# A helical minibinder against ubiquitin-conjugating enzyme E2 27

We start with an 87-residue minibinder that rests its second and third helices against our target, ubiquitin-conjugating enzyme E2 27 from Arabidopsis thaliana. Every structure and binding effect here is a model prediction, and none has been measured in an experiment.

Here is the target: MIDFSRIQKELQDCERNQDSSGIRVCPKSDNLTRLTGTIPGPIGTPYEGGTFQIDITMPDGYPFEPPKMQFSTKVWHPNISSQSGAICLDILKDQWSPALTLKTALVSIQALLSAPEPKDPQDAVVAEQYMKNYQVFVSTARYWTETFAKKSSLEEKVKRLVEMGFGDAQVRSAIESSGGDENLALEKLCSA

And here is the starting design: GRKMSKEMEELIQEAEDLLEKADEVGGNEDLLRWLKKQYRKIKRSAIEVYEEYADSDDEEEFYYQEKRILQRFRRLIILIRFFIRTQ

This is the structural model for those sequences.
Amino acid sequence: MIDFSRIQKELQDCERNQDSSGIRVCPKSDNLTRLTGTIPGPIGTPYEGGTFQIDITMPDGYPFEPPKMQFSTKVWHPNISSQSGAICLDILKDQWSPALTLKTALVSIQALLSAPEPKDPQDAVVAEQYMKNYQVFVSTARYWTETFAKKSSLEEKVKRLVEMGFGDAQVRSAIESSGGDENLALEKLCSA
Amino acid sequence: GRKMSKEMEELIQEAEDLLEKADEVGGNEDLLRWLKKQYRKIKRSAIEVYEEYADSDDEEEFYYQEKRILQRFRRLIILIRFFIRTQ
Repeated sequence: MIDFSRIQKELQDCERNQDSSGIRVCPKSDNLTRLTGTIPGPIGTPYEGGTFQIDITMPDGYPFEPPKMQFSTKVWHPNISSQSGAICLDILKDQWSPALTLKTALVSIQALLSAPEPKDPQDAVVAEQYMKNYQVFVSTARYWTETFAKKSSLEEKVKRLVEMGFGDAQVRSAIESSGGDENLALEKLCSA
Repeated sequence: GRKMSKEMEELIQEAEDLLEKADEVGGNEDLLRWLKKQYRKIKRSAIEVYEEYADSDDEEEFYYQEKRILQRFRRLIILIRFFIRTQ
């Protein structure tokens, strides 16, 4: 039923195609029907500088049925639910084509971030703000990007502190005891 | 009647130029065919909007419909650029 060889080929092609888009697709586990997509926020938008994660569930009928995609990172956008991350995009529904792949679907979502469709909303509150109070929309979207889409990974924090000369285990312990706060962890490391 | 805005004409021209480049690059024929189909659908919709509102007094609804088409072209252009970059 499910075409695991097609899914595996798409994942391999994503890894081989070295481009500057920053779009990635990874399995959540050894279950290839559950994946995570990663989209950088488009430059020139309120999402710039953010990294957004998308939960992907592969249906039994893929590629003749669309993948199910939903933001797991909170985002303030007219076509994405601020509550659930549900996405309103025609290619994820009735306009899907087997010519599309996971990567082209993710690029289409990135394009949606750049070019909203507020009169076909997923989130009516956000869409009304977009149409009637645009500066408030931009400020809110930027604030949500800063708050929810710019979290440094533990590994990035560890790498920076280890590059300063601290031991890996010492760094990891300091970060954990600091609730993930890199600056507080550095203060602890320096005073030890 | 109404003439297409400069912005609409520029997006149509940009999409056509990019599809021509996509033909030269080649690659995934099914995806390229799908991109061209989307272009034709959006262009047809644009012509229909300008024809439907040719003599309309409803300026607000016309500009909404025009903006919707502009956004569809902008999203399509991003996909065509992605195709060119990755083939």

The binder's helix 3 makes most of the contacts. At one end, its Y64 lies against target K119, and its R68 forms a salt bridge with target E117. In the middle, binder Q71 and R75 hydrogen-bond to the target's backbone. Further along, binder I78, L79 and F82 follow a target helix from A111 back to K103. From helix 2, W34 rests on target I91, S97 and L100, while K41 hydrogen-bonds to target Q95.

Every swap is in the binder, and each mutant is built on the running best and compared with it.

## The central face

The model says Q71W/I78W/L79I greatly weakens the interface with the target. Beforehand, binder Q71 touches target A115 and hydrogen-bonds to the backbone of P116, I78 covers target A111, and L79 meets target V107 and S108. Afterward, the binder cannot be placed reliably. Two tryptophans may be too bulky here, but we can't single out any one swap.

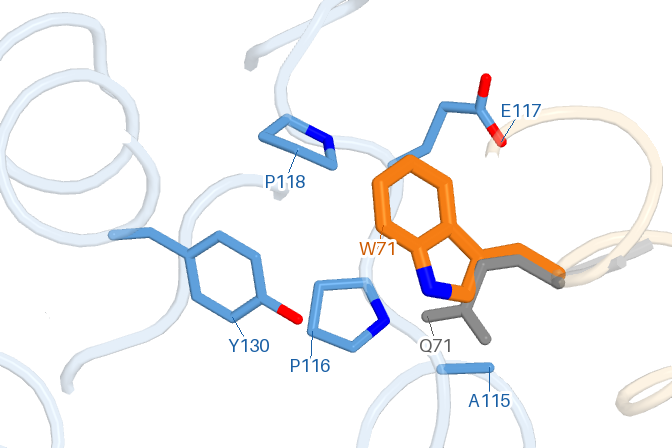
The Q71W swap near target A115, P116 and E117, with the old side chain gray, the new one orange and target residues blue. Throughout, dashed lines are the polar contacts of just the one model drawn; the discussion ignores those that don't recur across predictions.

Honestly, the W34S mutant looks like a big step backward in predicted binding. The tryptophan spreads its broad ring over target I91, S97 and L100, and with serine there is no trustworthy pose. A small polar side chain presumably cannot cover that largely greasy patch, so we stay with the starting design.

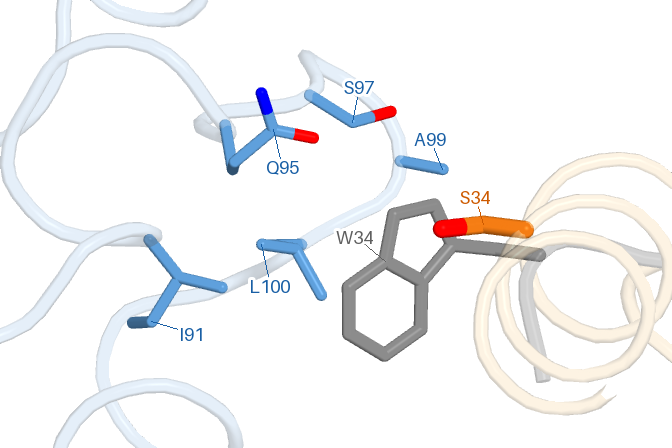
The W34S swap, with target I91, S97 and L100.

## The C-terminal stretch of helix 3

All told, the F82E variant is predicted to bind the target more strongly. Phenylalanine lies against target K103 and V107. Glutamate keeps the V107 contact and adds a salt bridge to K103, which suggests that a polar tip suits this lysine better than a bare ring does. We carry F82E forward in the running best.

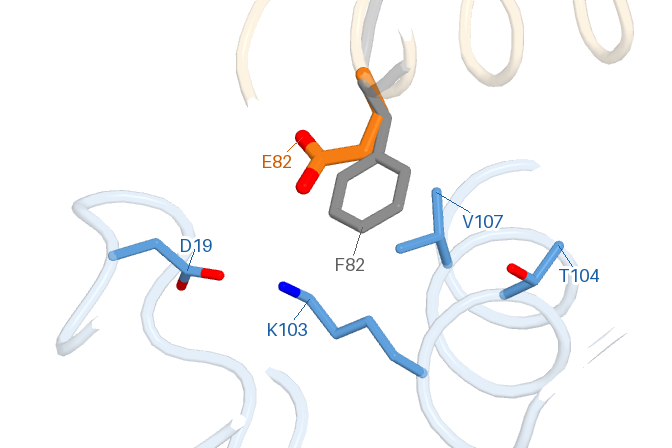
The F82E swap beside target K103 and V107.

The E82Y variant is likely to bind the target about as well as the running best, by prediction. Tyrosine trades the salt bridge for contact with target K103, T104 and V107. Elsewhere, among other shifts, binder T86 reaches target D19 and binder R68 loses its bridge to target E117. The gains and losses may cancel, and E82 stays.

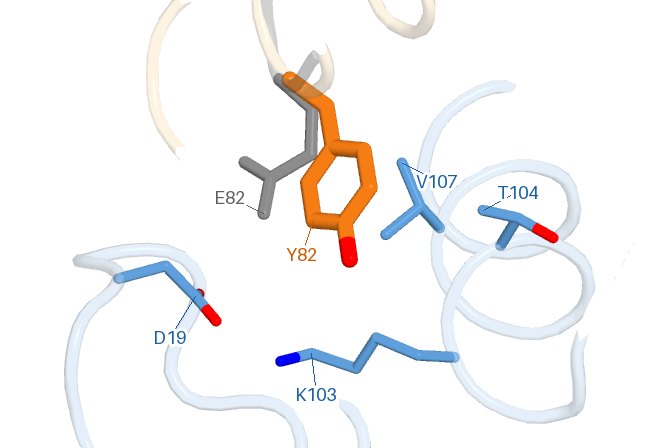
The E82Y swap, with target K103, T104 and V107.

Seemingly, the L79N variant's computed affinity is far lower than that of the running best. Leucine sits against target V107 and S108, whereas the asparagine mutant finds no convincing placement. Burying an amide without hydrogen-bond partners is costly, and that may be the trouble here. We keep the leucine.

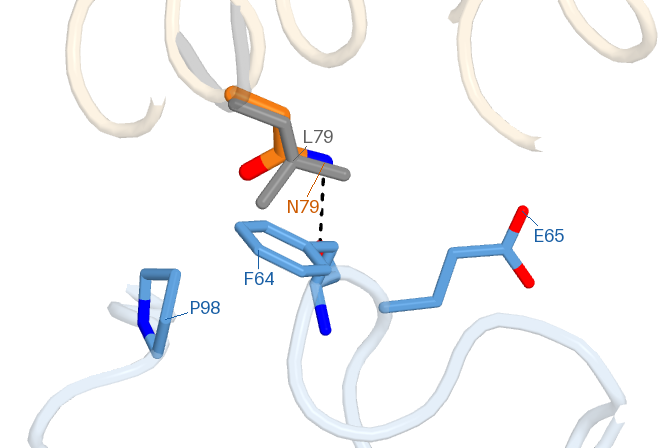
The L79N swap, with the old binder laid onto the new pose and target F64, E65 and P98 drawn.

## Helix 2 and the adjoining face of helix 3

The model says L31I/Y64F/R75F weakens the interface severely. The binder also sits differently. Its R75 originally touches target A111, L112 and A115, hydrogen-bonds to the A115 backbone and pairs with E117. Phenylalanine can make neither polar interaction, and it ends up against target P42, Q110 and A111.

Meanwhile, binder position 64 moves from target K119 and M131 to Y134, and position 31 goes from grazing the target to resting on its S97, A99 and L100. Losing the arginine is a plausible cause, though the swaps aren't separated. None is kept.

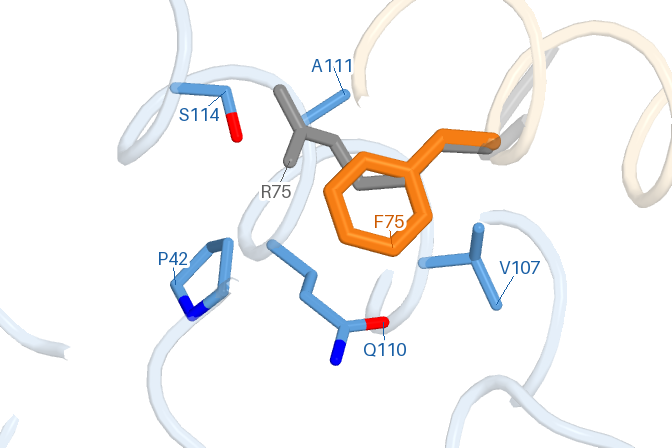
The R75F swap, with the old binder laid onto the new pose near target P42, Q110 and A111.

Honestly, the L31W mutant looks like a step backward in the predictions. This helix 2 leucine only brushes target A99, L100 and T104, while tryptophan settles onto T104. Binder R85 gains a hydrogen bond to the backbone of target D19, and binder R68 loses touch with target K119. Those contacts don't clearly explain the drop, and L31 stays.

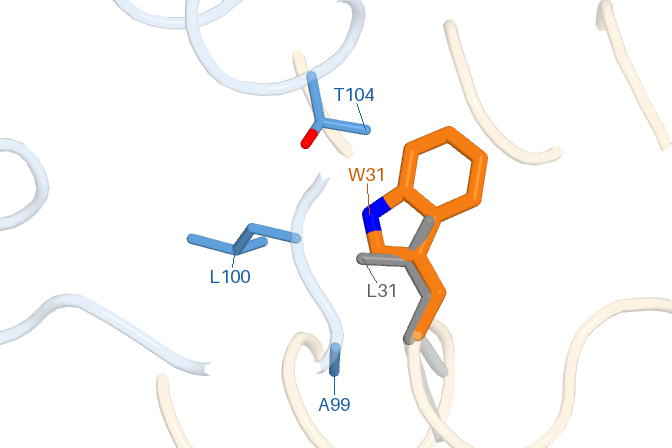
The L31W swap near target A99, L100 and T104.

All told, the K41L variant is expected to bind the target about the same. The lysine's hydrogen bond to target Q95 disappears, and leucine finds no lasting partner. Water competes for hydrogen bonds at a protein's surface, so perhaps this one is worth little. The running best is unchanged.

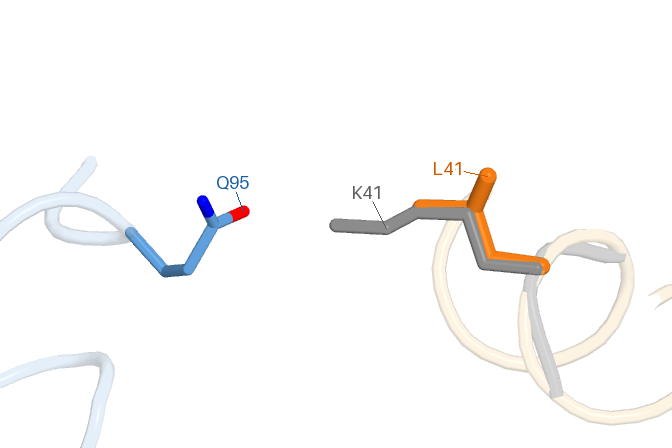
The K41L swap beside target Q95.

## The two ends of helix 3

The Y64E variant is predicted to bind the target slightly more avidly than the running best. Tyrosine touches target K119 and M131, and glutamate keeps only K119. At the other end, binder R85 picks up target S21. A negative charge near the lysine may help, although no salt bridge appears. We carry Y64E forward alongside F82E.

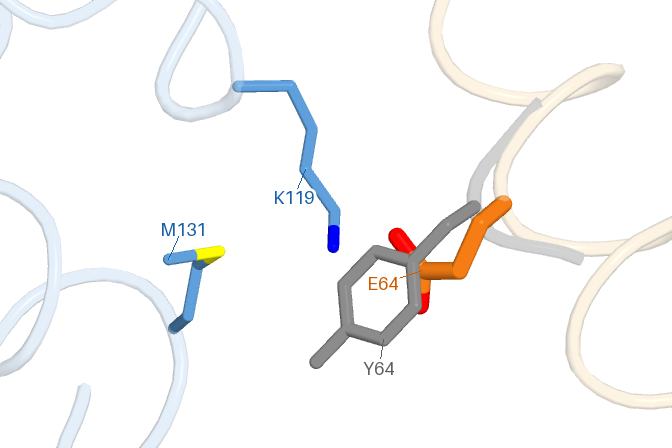
The Y64E swap, with target K119 and M131.

Seemingly, the R85S variant's modelled affinity is about the same as that of the running best. Arginine lies against target S20 and S21 and hydrogen-bonds to S20, but it also brings positive charge close to target K103. Serine hardly reaches S20. Relief from repulsion may offset the lost contacts, and R85 stays.

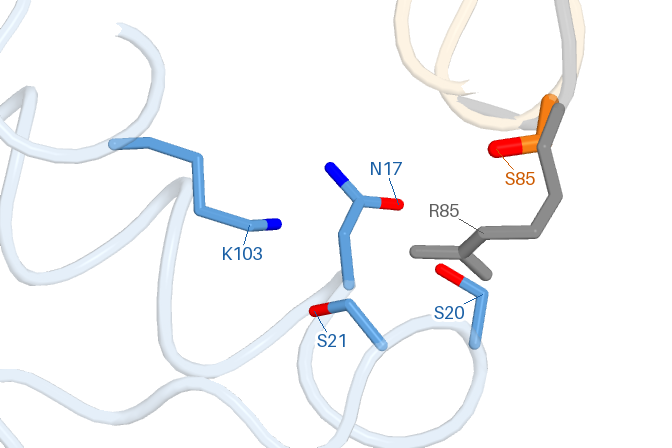
The R85S swap near target S20, S21 and K103.

The model says K21E/E64W/E82Y strengthens the interface with the target. Where binder E64 touches only target K119, tryptophan spreads across P118, K119, Y130 and M131, a good setting for a large aromatic ring. Binder Y82 again exchanges the salt bridge for contact with target K103, T104 and V107. Position 21, on helix 1, has no steady contact before or after. New salt bridges also link binder E61 to target K119 and binder R85 to target D19.

Since E82Y alone made little difference earlier, W64 is a tempting explanation, but no mutant isolates it. All three swaps go into the running best.

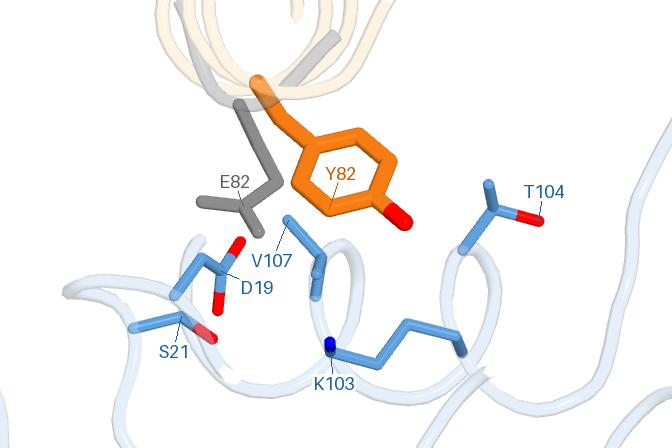
The E82Y swap among target D19, K103, T104 and V107.

## The side chains facing the target's loops

Honestly, the L31F/W34F/W64Y mutant looks like a long step backward in computed binding. Binder F31 makes firmer contact with target L100 and T104, but both tryptophans give way to smaller rings. Position 34 loses target I91, position 64 loses target P118 and Y130, and binder R85 loses its bridge to target D19. Reduced coverage could be to blame, as could extra bulk at 31. We keep none of these swaps.

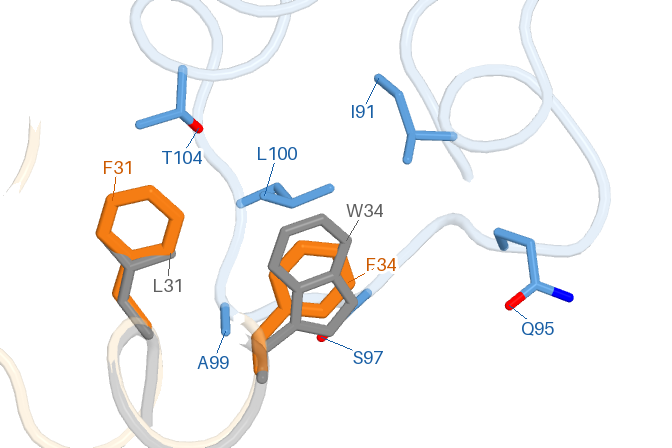
The W34F and L31F swaps, with target I91, S97, L100 and T104.

All told, the W34F/Q65E/R72K variant is predicted to bind much as the running best does. Binder F34 again holds target S97 and L100 while losing I91, and position 65 only skims target K119 either way. Binder R72 pairs with target E117, whereas K72 pairs with both D90 and E117, and binder R68 loses its own E117 bridge. So phenylalanine seems tolerable at 34, at least in this company. The running best stands.

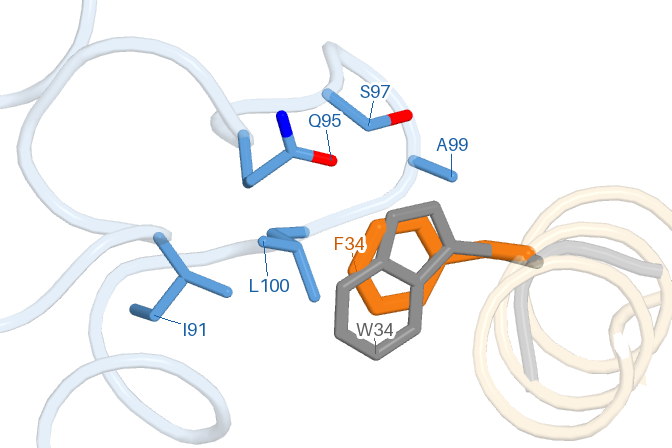
The W34F swap beside target I91, S97 and L100.

## The polar rim

The E61D/K67L/F83Y variant is expected to bind the target about as well as the running best. Aspartate, shorter than glutamate, drops the salt bridge to target K119. Binder position 67 loses its faint touch on target Y130, and 83 has no steady contact with either ring. Binder R68 also loses its bridge to target E117, so these charge pairs look dispensable here. The swaps are left behind.

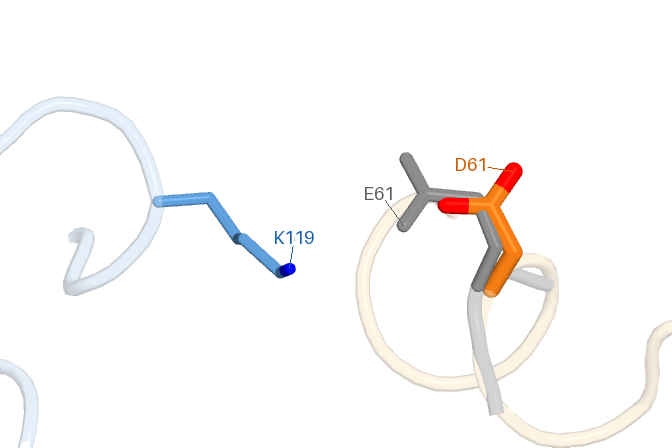
The E61D swap next to target K119.

Seemingly, the T86K variant's predicted affinity roughly matches that of the running best. Threonine rests on target D19. Lysine instead comes near the similarly charged target K103, and binder R85 loses its bridge to D19. That sounds unfavorable, so the contacts don't explain the tie, though this edge may simply matter little. T86 stays.

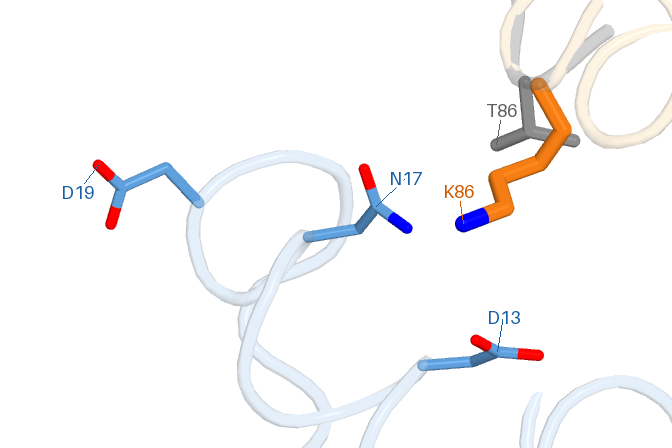
The T86K swap, with target D13, N17 and D19.

The model says K67M leaves the interface about as strong as before. Lysine only grazes target Y130, and methionine makes no lasting contact, so there is probably little to lose. Binder E60 gains a salt bridge to target K132, and binder L79 reaches target T104, without a clear benefit. We keep K67.

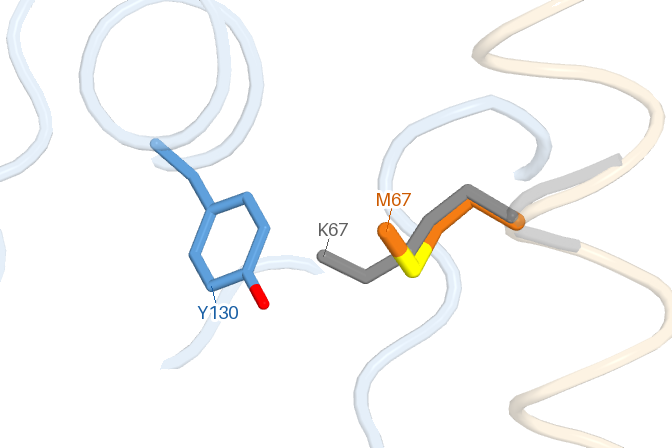
The K67M swap near target Y130.

Honestly, the Y82D mutant looks like a wash for predicted binding. Tyrosine lies across target K103, T104 and V107, while aspartate keeps V107 and forms a salt bridge with K103. Elsewhere, binder E61 and R85 lose their bridges as other contacts form. Once again an acid and a tyrosine come out about even, and Y82 stays.

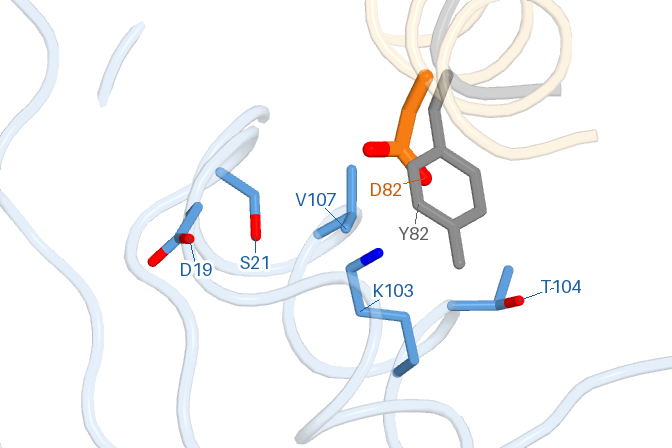
The Y82D swap beside target K103, T104 and V107.

## The whole interface

The overall best is the design we reach with K21E/E64W/E82Y. Relative to the start it carries K21E/Y64W/F82Y, and it is predicted to bind far better, with a confidently modelled interface.

Here is its sequence: GRKMSKEMEELIQEAEDLLEEADEVGGNEDLLRWLKKQYRKIKRSAIEVYEEYADSDDEEEFYWQEKRILQRFRRLIILIRYFIRTQ

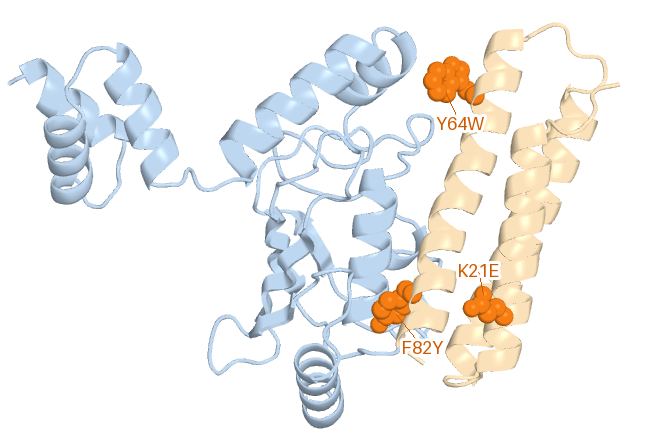
The whole final complex, with the target pale blue, the binder pale orange and the side chains that differ from the start as orange spheres.

So what does this target want from a binder? The predictions favor a nonpolar center, with an aromatic ring at binder position 34 over target L100 and leucine at 79 against target V107. Serine at 34 and asparagine at 79 are each enough to lose a reliable pose. The predictions also favor keeping binder Q71, R75 and I78 along the target stretch from A111 to E117, though that evidence comes from combined swaps.

At binder position 82, they favor a side chain that touches target V107 and brings a polar group toward K103, whether glutamate, aspartate or tyrosine. At 64, the best design has a tryptophan spanning target P118, K119, Y130 and M131, although its individual contribution is unknown.

Binder positions 41, 61, 67, 85 and 86 look forgiving of the swaps tried. What the predictions argue against is small polar residues in the nonpolar center, tryptophan at 31 and, less certainly, bulky rings at 71, 75 and 78.